Side-chain replacements in a minibinder against FliW

The target was the flagellar assembly factor FliW from Tumebacillus.

Target sequence: MSIGQLESVKTTVMFPEGIPGFESVRVCSIERMEEGPFYLLEEEAGDLSLVLVDPEAFFHDYRLTVKPDELNVIGLCDETQAKVLVIATLAERPEDIRVNLKAPIILNKQNAQACQIIDTHGTYETRVPLFVGE

Starting binder sequence: LARLERRLRREFRRLSEEEKQEVGDKLMEIVGKTAEYDPENARRVKNAFPTPESFYVFVMFTKEFLRR

Predicted starting complex, target first:
Amino acid sequence: MSIGQLESVKTTVMFPEGIPGFESVRVCSIERMEEGPFYLLEEEAGDLSLVLVDPEAFFHDYRLTVKPDELNVIGLCDETQAKVLVIATLAERPEDIRVNLKAPIILNKQNAQACQIIDTHGTYETRVPLFVGE
Amino acid sequence: LARLERRLRREFRRLSEEEKQEVGDKLMEIVGKTAEYDPENARRVKNAFPTPESFYVFVMFTKEFLRR
């Protein structure tokens, strides 16, 4: 594992196809927060900023079914090199924070390339409460 | 990000003991409500925020992020 790429050190990540809704995005930085399983993703030459969450820290049985050709664009041949992160929609109250479990970001740790995929096979939702299931 | 986190930790440390207790009380409220719904997820929330300081930093980071 290339642990230095996902530590607190700001690391460059490239999206060959951008992100759905932001198809012009290419080069971003990613940095892990020192506190908790959170990451800040920022576009280097633009305005996009996303907070990402390691879903395994909150959803122990989170599993994806992804077709191999969906990951060809980031050169992912060895699934052990994948880092899975989900986008958080932040809110003033922690209870209102939601995560998109249906459309994770997949990062190839070996080449620092990433894409967003949609898990159409599973039953995951796009606005799952991070903390409390009110 | 690291600079913001360091500043937020300093802010927490300057809070009165009563204010620090209120932060911890809010965290424990969330853990408690989560435990009523999903005891395993409550344990994960507690692991993600082991101290009131860590929770404060996340909450205040969130507020600053939303203002951007």
């Amino acid at each position: 594992m290339s642990i230095g790429q996902l530590e607190s050190v700001k690391t460059t990540v490239m999206f060959p196809e951008g992100i759905p809704g932001f198809e012009s995005v290419r080069v971003c930085s990613i940095e892990r927060m020192e506190e908790g399983p959170f990451y800040l993703l920022e576009e280097e030459a633009g305005d996009l900023s996303l907070v990402l969450v390691d879903p395994e820290a909150f959803f122990h049985d989170y599993r994806l079914t992804v077709k191999p050709d969906e990951l060809n664009v980031i050169g992912l041949c060895d699934e052990t090199q994948a880092k899975v992160l989900v986008i958080a929609t932040l809110a003033e109250r922690p209870e209102d924070i939601r995560v998109n479990l249906k459309a994770p970001i997949i990062l190839n740790k070996q080449n620092a390339q990433a894409c967003q995929i949609i898990d159409t096979h599973g039953t995951y939702e796009t606005r799952v409460p991070l903390f409390v299931g009110e | 990000l690291a600079r913001l986190e360091r500043r937020l930790r300093r802010e927490f440390r300057r809070l009165s003991e009563e204010e620090k207790q209120e932060v911890g009380d809010k965290l424990m409220e969330i853990v408690g409500k989560t435990a009523e719904y999903d005891p395993e997820n409550a344990r994960r929330v507690k692991n993600a925020f082991p101290t009131p300081e860590s929770f404060y930093v996340f909450v205040m980071f969130t507020k600053e992020f939303l203002r951007r």

All structures and binding effects described here were predicted by computation, and none was measured in an experiment.

1. The variant G24K+E36K+Y37K was a better predicted binder than the starting design and became the reference, the design on which further replacements were made and judged. All three sites lay in binder helix 2, and only Lys37 gained a lasting contact, against target Val132. That contact may have helped, as may added positive charge near an acidic target, but the replacements were not tested separately.

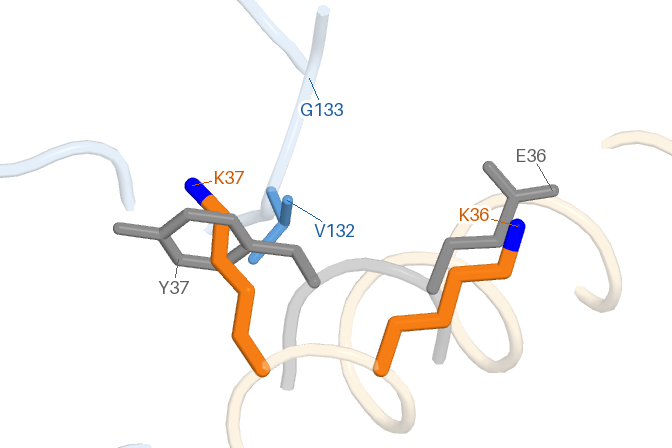
Y37K and E36K beside target Val132 and Gly133, with old side chains in gray, new ones in orange and target residues in blue. In every panel, a dashed line is a polar contact in that particular model; some don't hold up in repeat predictions, and the text doesn't count them.

2. With R44S+A48Y+F49M, predicted affinity fell sharply. In the reference, binder Arg44 and Ala48 of helix 3 and Phe49 of the following loop all touched target Phe58, and Arg44 also hydrogen-bonded to the backbone of target Glu56. The variant could not be placed reliably on the target and was discarded. Serine may have been too short or tyrosine too bulky, but no new contacts could be assigned to check this.

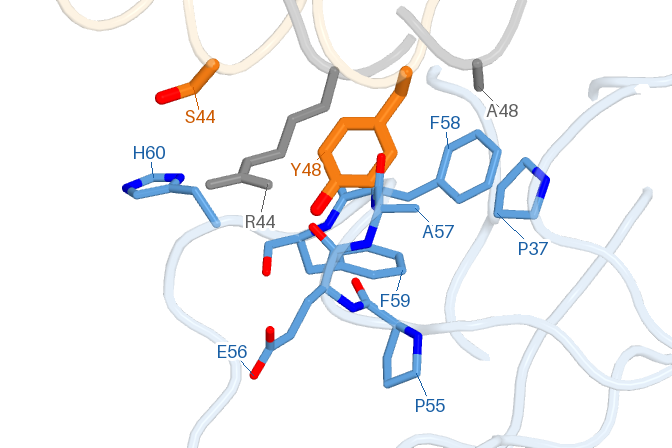
R44S and A48Y laid onto the reference pose, near target Pro37, Glu56, Phe58 and His60.

3. Computed binding went up with R44K+T62A, and both replacements were carried forward. Binder Lys44 kept the hydrogen bond to the backbone of target Glu56 and extended its packing along the whole target stretch from Glu56 to His60, while binder Glu40 gained a hydrogen bond to that histidine. In helix 4, Ala62 touched target Leu90 as threonine had. The slimmer lysine may have fitted better than arginine, although alanine could also have contributed.

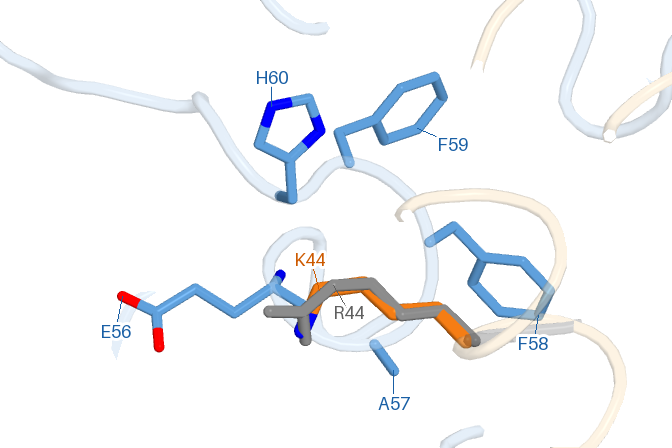
R44K beside the target stretch from Glu56 to His60.

4. K37Y+S54R+F65V ranked far lower than the reference and was not kept. Binder Phe65, in helix 4, had rested against target Leu40, Ser49, Val51 and Leu90, whereas valine reached only Leu90. Binder Arg54 formed a salt bridge with target Glu35, and Tyr37 still met target Val132. The lost hydrophobic packing plausibly outweighed the new charge pair.

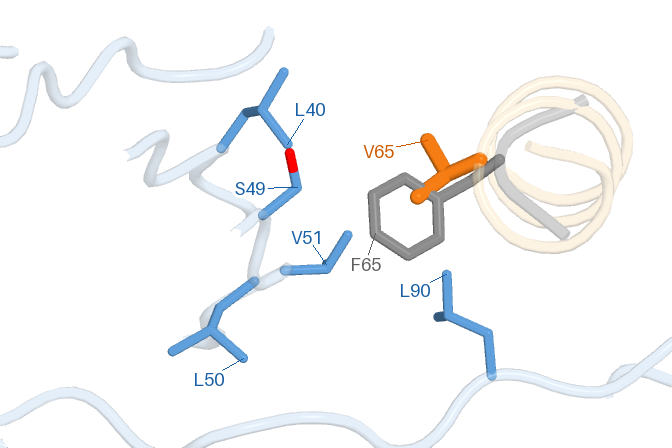
F65V with target Leu40, Ser49, Val51 and Leu90.

5. D38R+R68Y was expected to be a much weaker binder, so the reference stood. Binder Asp38, in the loop before helix 3, had hydrogen-bonded to target His60, and the terminal Arg68 had made a salt bridge with target Glu42 and a hydrogen bond to target Ser49. Neither new side chain held a contact. Binder Glu40 and Asn41 also lost their bonds to target His60, suggesting that a polar network had been disrupted.

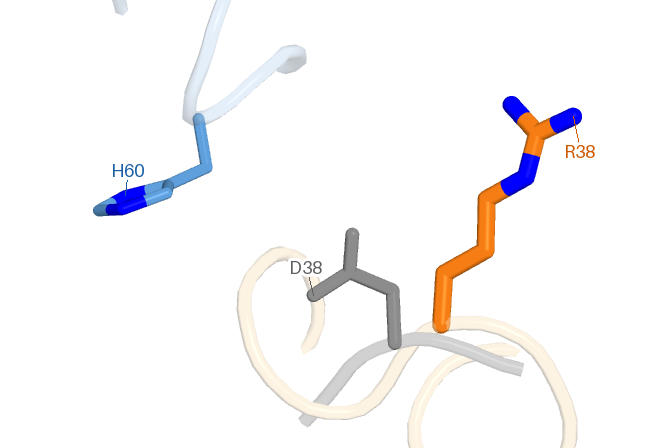
D38R beside target His60.

6. Predicted affinity fell steeply for F58D+L66K, which was set aside. In helix 4 of the reference, binder Phe58 lay against target Phe38, Ile97 and Phe131, and binder Leu66 against target Leu90, Ala91 and Glu92. No trustworthy bound arrangement emerged for the variant. A likely reason is the cost of stripping water from charged groups, especially the aspartate, to put them on a largely nonpolar surface.

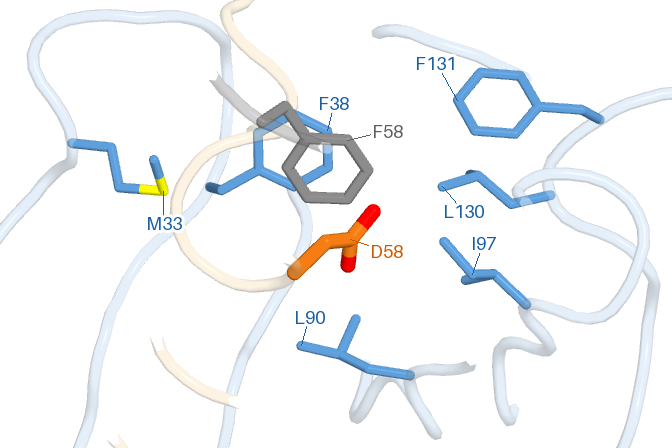
F58D laid onto the reference pose, among target Phe38, Ile97, Leu130 and Phe131.

7. K44R+S54L gave a much poorer predicted binder and was dropped. Binder Arg44 kept the backbone hydrogen bond but lost lysine's packing against target Glu56 and Phe59. Binder Leu54 only grazed target Glu35, which also lost its links to binder Glu5 and Arg9. The result agreed with variant 3 in suggesting a preference for lysine at 44, though leucine beside an acidic loop may have added to the loss.

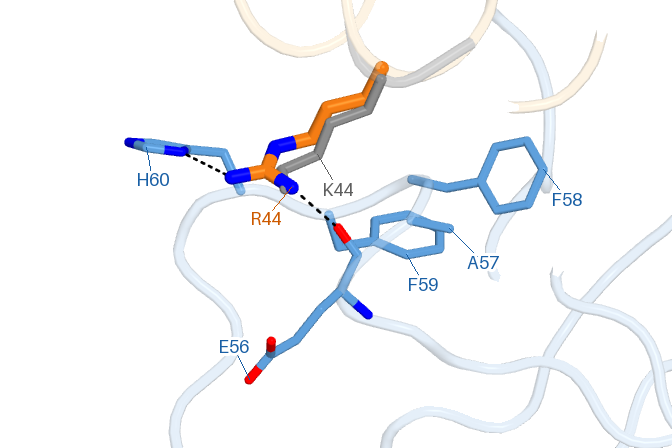
K44R with target Glu56, Ala57, Phe58, Phe59 and His60.

8. With E40L+F55H, computed binding went down a long way, leaving the reference unchanged. Binder Leu40 still touched target His60 but could not make glutamate's hydrogen bond. In helix 4, His55 scarcely reached target Pro94, against which phenylalanine had packed. Either the missing bond or the more polar ring could have been responsible.

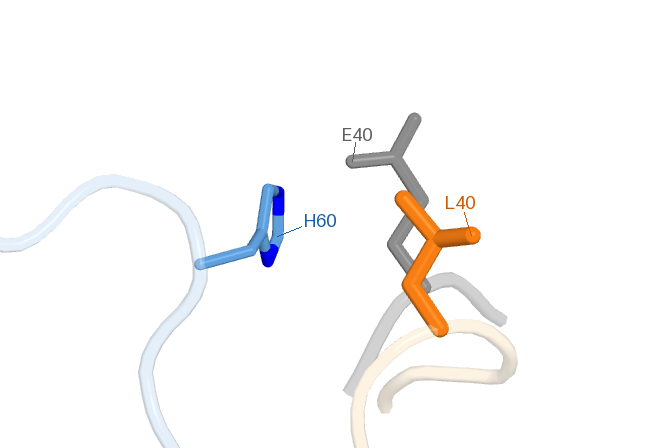
E40L beside target His60.

9. E5N+V45Y+A48F ranked far lower and was rejected. Binder Glu5, in helix 1, had hydrogen-bonded to the backbone of target Glu34 and Glu35, whereas asparagine merely brushed Glu34. In helix 3, Tyr45 bonded to the backbone of target Leu130, and Phe48 met target Gly36, Pro37 and Ala57 but left target Phe58. Binder Glu40 and Asn41 lost hydrogen bonds to target His60, so the larger rings may have displaced the helix even as they made new contacts.

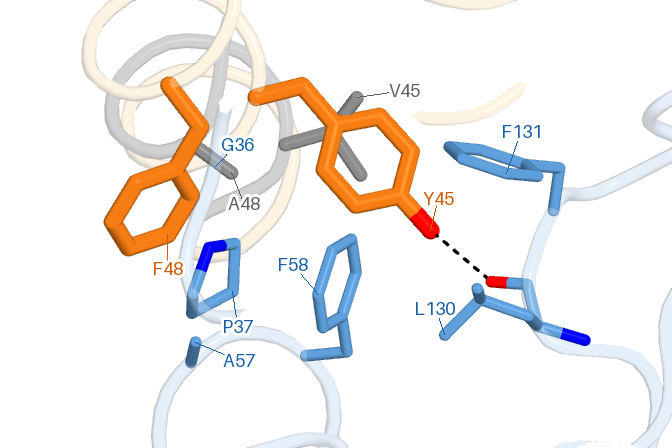
A48F and V45Y near target Pro37, Ala57, Phe58, Leu130 and Phe131.

10. E5W+D38H+F58V was expected to bind far more weakly and was not retained. It removed the binder side chains that had bonded to the target's Glu34 and Glu35 backbone and to its His60, along with the ring that lay against target Phe38, Ile97 and Phe131. The modelled complex was too uncertain to interpret, and with separate patches altered together the loss could not be traced to one.

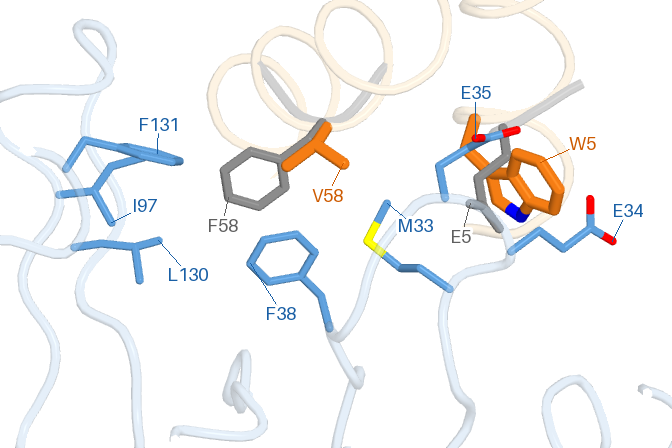
E5W and F58V laid onto the reference pose, near target Glu34, Phe38, Ile97 and Phe131.

11. Predicted affinity rose with K33Y+T34V, which became the reference. Both old side chains in binder helix 2 had touched target Val132. Tyr33 instead lay along target Gly133 and Glu134, with a hydrogen bond between its backbone and that of Glu134, while Val34 met target Phe131. Valine resembles threonine in shape but lacks the hydroxyl, which may suit an aromatic neighbor. Together the replacements appeared to secure the target's C-terminal segment.

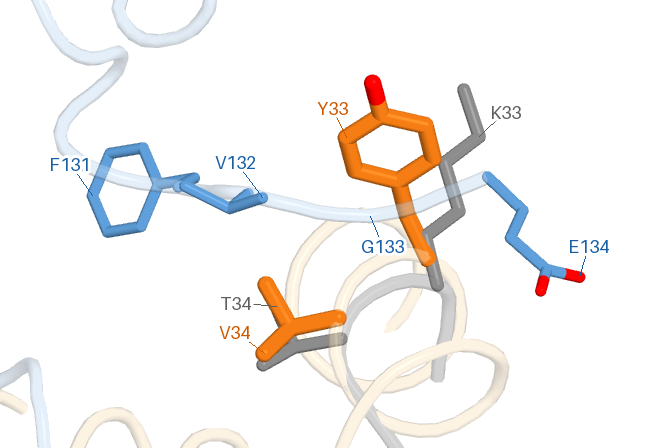
K33Y and T34V beside the target segment from Phe131 to Glu134.

12. L1W+A48T+L66H was a poorer predicted binder and was not adopted. Binder Trp1 kept leucine's contacts with target Glu31 and Met33 and added Arg32, Phe38, Tyr39 and Leu40. Binder Thr48 and His66 hydrogen-bonded to the backbones of target Ala57 and Leu90, respectively. However, binder positions 45 and 48 both lost touch with target Phe58, and Lys44 packed less extensively. Looser seating of helix 3 may have outweighed the gains.

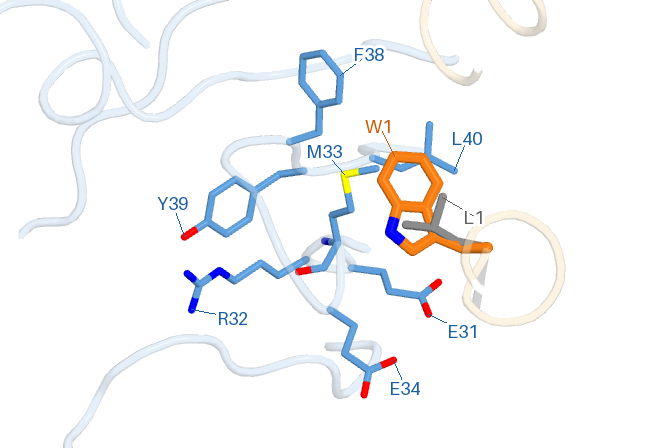
L1W with target Glu31, Arg32, Met33, Phe38, Tyr39 and Leu40.

13. Computed binding went down markedly with Y33R+V34I, and the reference was retained. Binder Arg33 had no stable partner, giving up tyrosine's contacts with target Gly133 and Glu134 and the backbone hydrogen bond. Binder Ile34 still met target Phe131, but Lys37 lost target Val132. This pointed to the loss of tyrosine, without excluding a cost from the larger isoleucine.

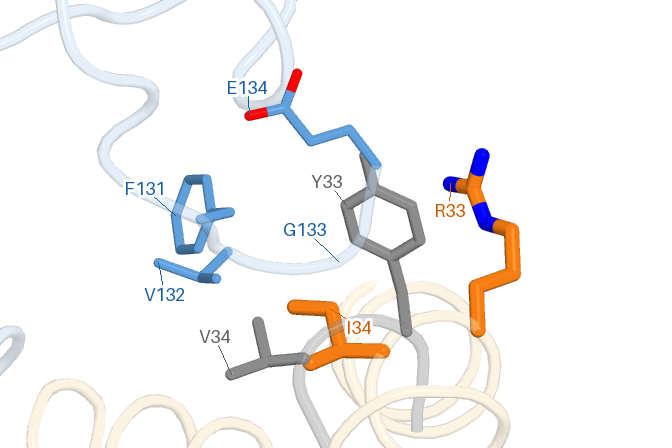
Y33R and V34I with target Phe131, Val132, Gly133 and Glu134.

14. M28L+A62V ranked far below the reference and was discarded. Binder position 28, in helix 2, made no persistent target contact before or after, and Val62 touched target Leu90 just as alanine had. The contacts therefore did not explain the result. Crowding by the branched valine and altered packing within the binder were both possible.

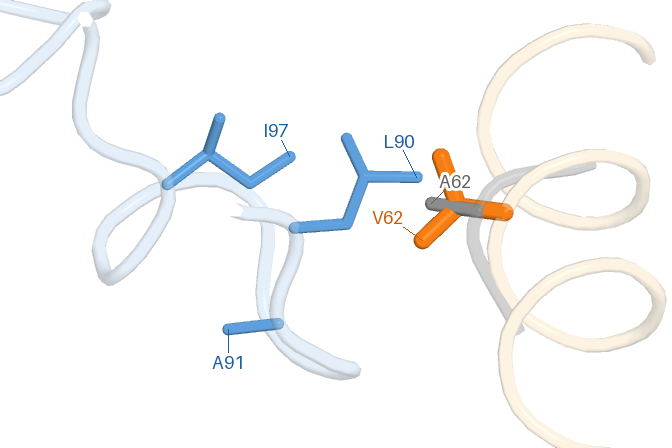
A62V near target Leu90, Ala91 and Ile97.

15. K63R+F65M left predicted affinity essentially unchanged and did not replace the reference. Binder Met65 kept target Val51 and Leu90 but lost Leu40 and Ser49. Binder Arg63 added a salt bridge and a backbone hydrogen bond to target Glu92, which also paired with binder Arg67. These polar gains may have offset the reduced packing, or methionine may simply have been an adequate substitute.

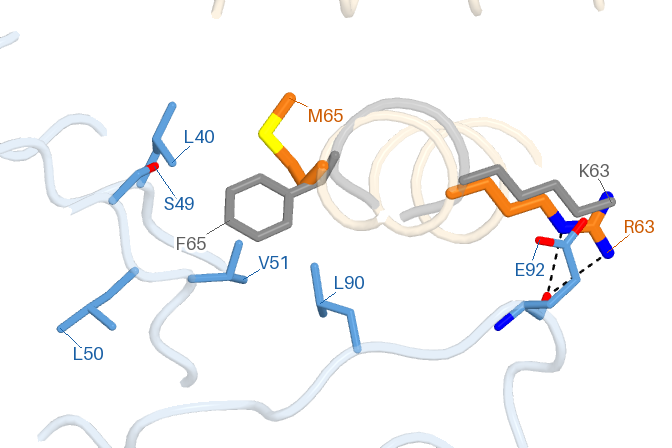
F65M and K63R with target Leu40, Ser49, Val51, Leu90 and Glu92.

16. A48M+F58L was a far poorer predicted binder and was set aside. Binder Met48 left target Pro37 and reached target Phe38, Leu130 and Phe131, while binder Leu58 lost target Ile97 and met Met33. The binder shifted on the target, rearranging the contacts of its N-terminal end. A longer side chain at 48 and a smaller one at 58 may have spoiled the original fit.

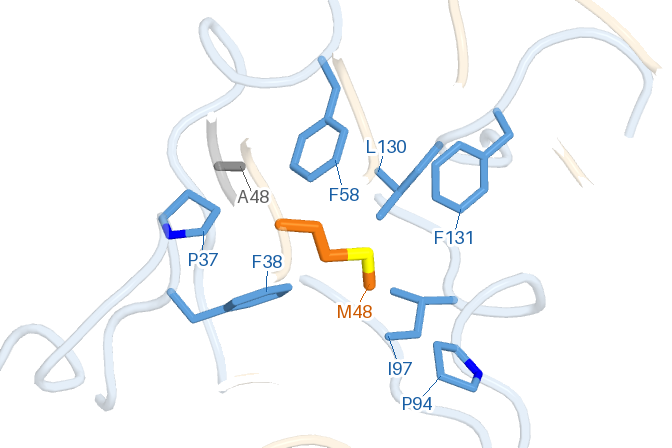
A48M among target Pro37, Phe38, Phe58, Leu130 and Phe131.

17. With V34T+K44R+A62V, predicted affinity fell greatly, and the reference stood. Binder Thr34 exchanged packing against target Phe131 for a hydrogen bond to its backbone, and neighboring Tyr33 no longer lay against target Gly133 and Glu134. Binder Arg44 again covered less of the target than lysine, while Val62 still touched target Leu90. The outcome matched earlier trends at all three positions but did not separate them.

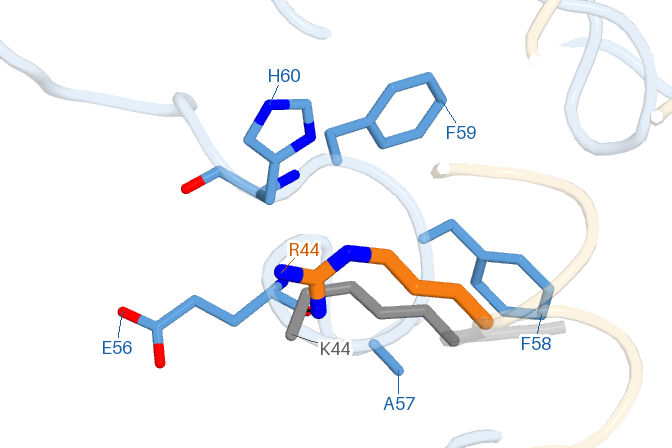
K44R alongside target residues Glu56 to His60.

The best design overall was variant 11, which ranked far higher than the start in predicted binding and carried G24K+K33Y+T34V+E36K+Y37K+R44K+T62A.

Final binder sequence: LARLERRLRREFRRLSEEEKQEVKDKLMEIVGYVAKKDPENARKVKNAFPTPESFYVFVMFAKEFLRR

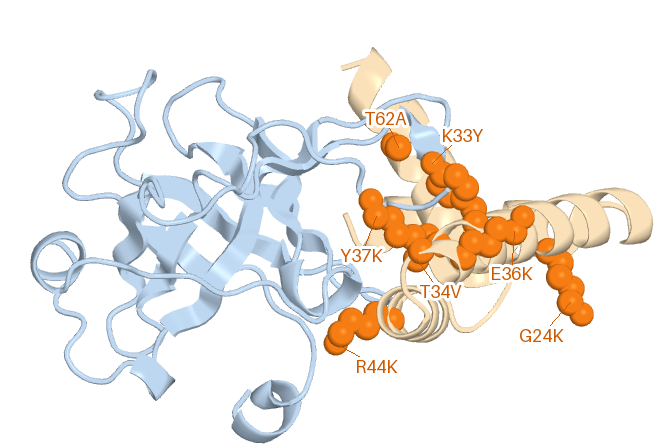
The final complex, with the target in pale blue, the binder in pale orange and side chains that differ from the start as orange spheres.

The predictions favor a binder that covers FliW's nonpolar surface, formed by target Phe38, Val51, Phe58, Leu90, Ile97 and Phe131, with large hydrophobic side chains. Binder Phe49, Phe58, Phe61, Phe65 and Leu66 filled this role, although Phe61 was never varied and methionine was tolerated at 65 alongside Arg63. Between these, the favored designs kept small residues: Val45, Ala48 and Ala62.

Around that core, the predictions favor binder Lys44 along target Glu56 to His60, and hydrogen-bonding side chains at binder positions 38, 40 and 41 for target His60. They also favor binder Tyr33, Val34 and Lys37 against the target's C-terminal segment, and binder Glu5 against the backbone of target Glu34.

The changes to avoid appear to be charged or smaller residues at binder position 58, a short side chain at 65, added bulk at 48 or 62, arginine at 33 or 44, and loss of the bonds to target His60. Because every variant combined replacements, each of these preferences is an inference. New contacts alone did not ensure higher predicted affinity, particularly when established ones were lost.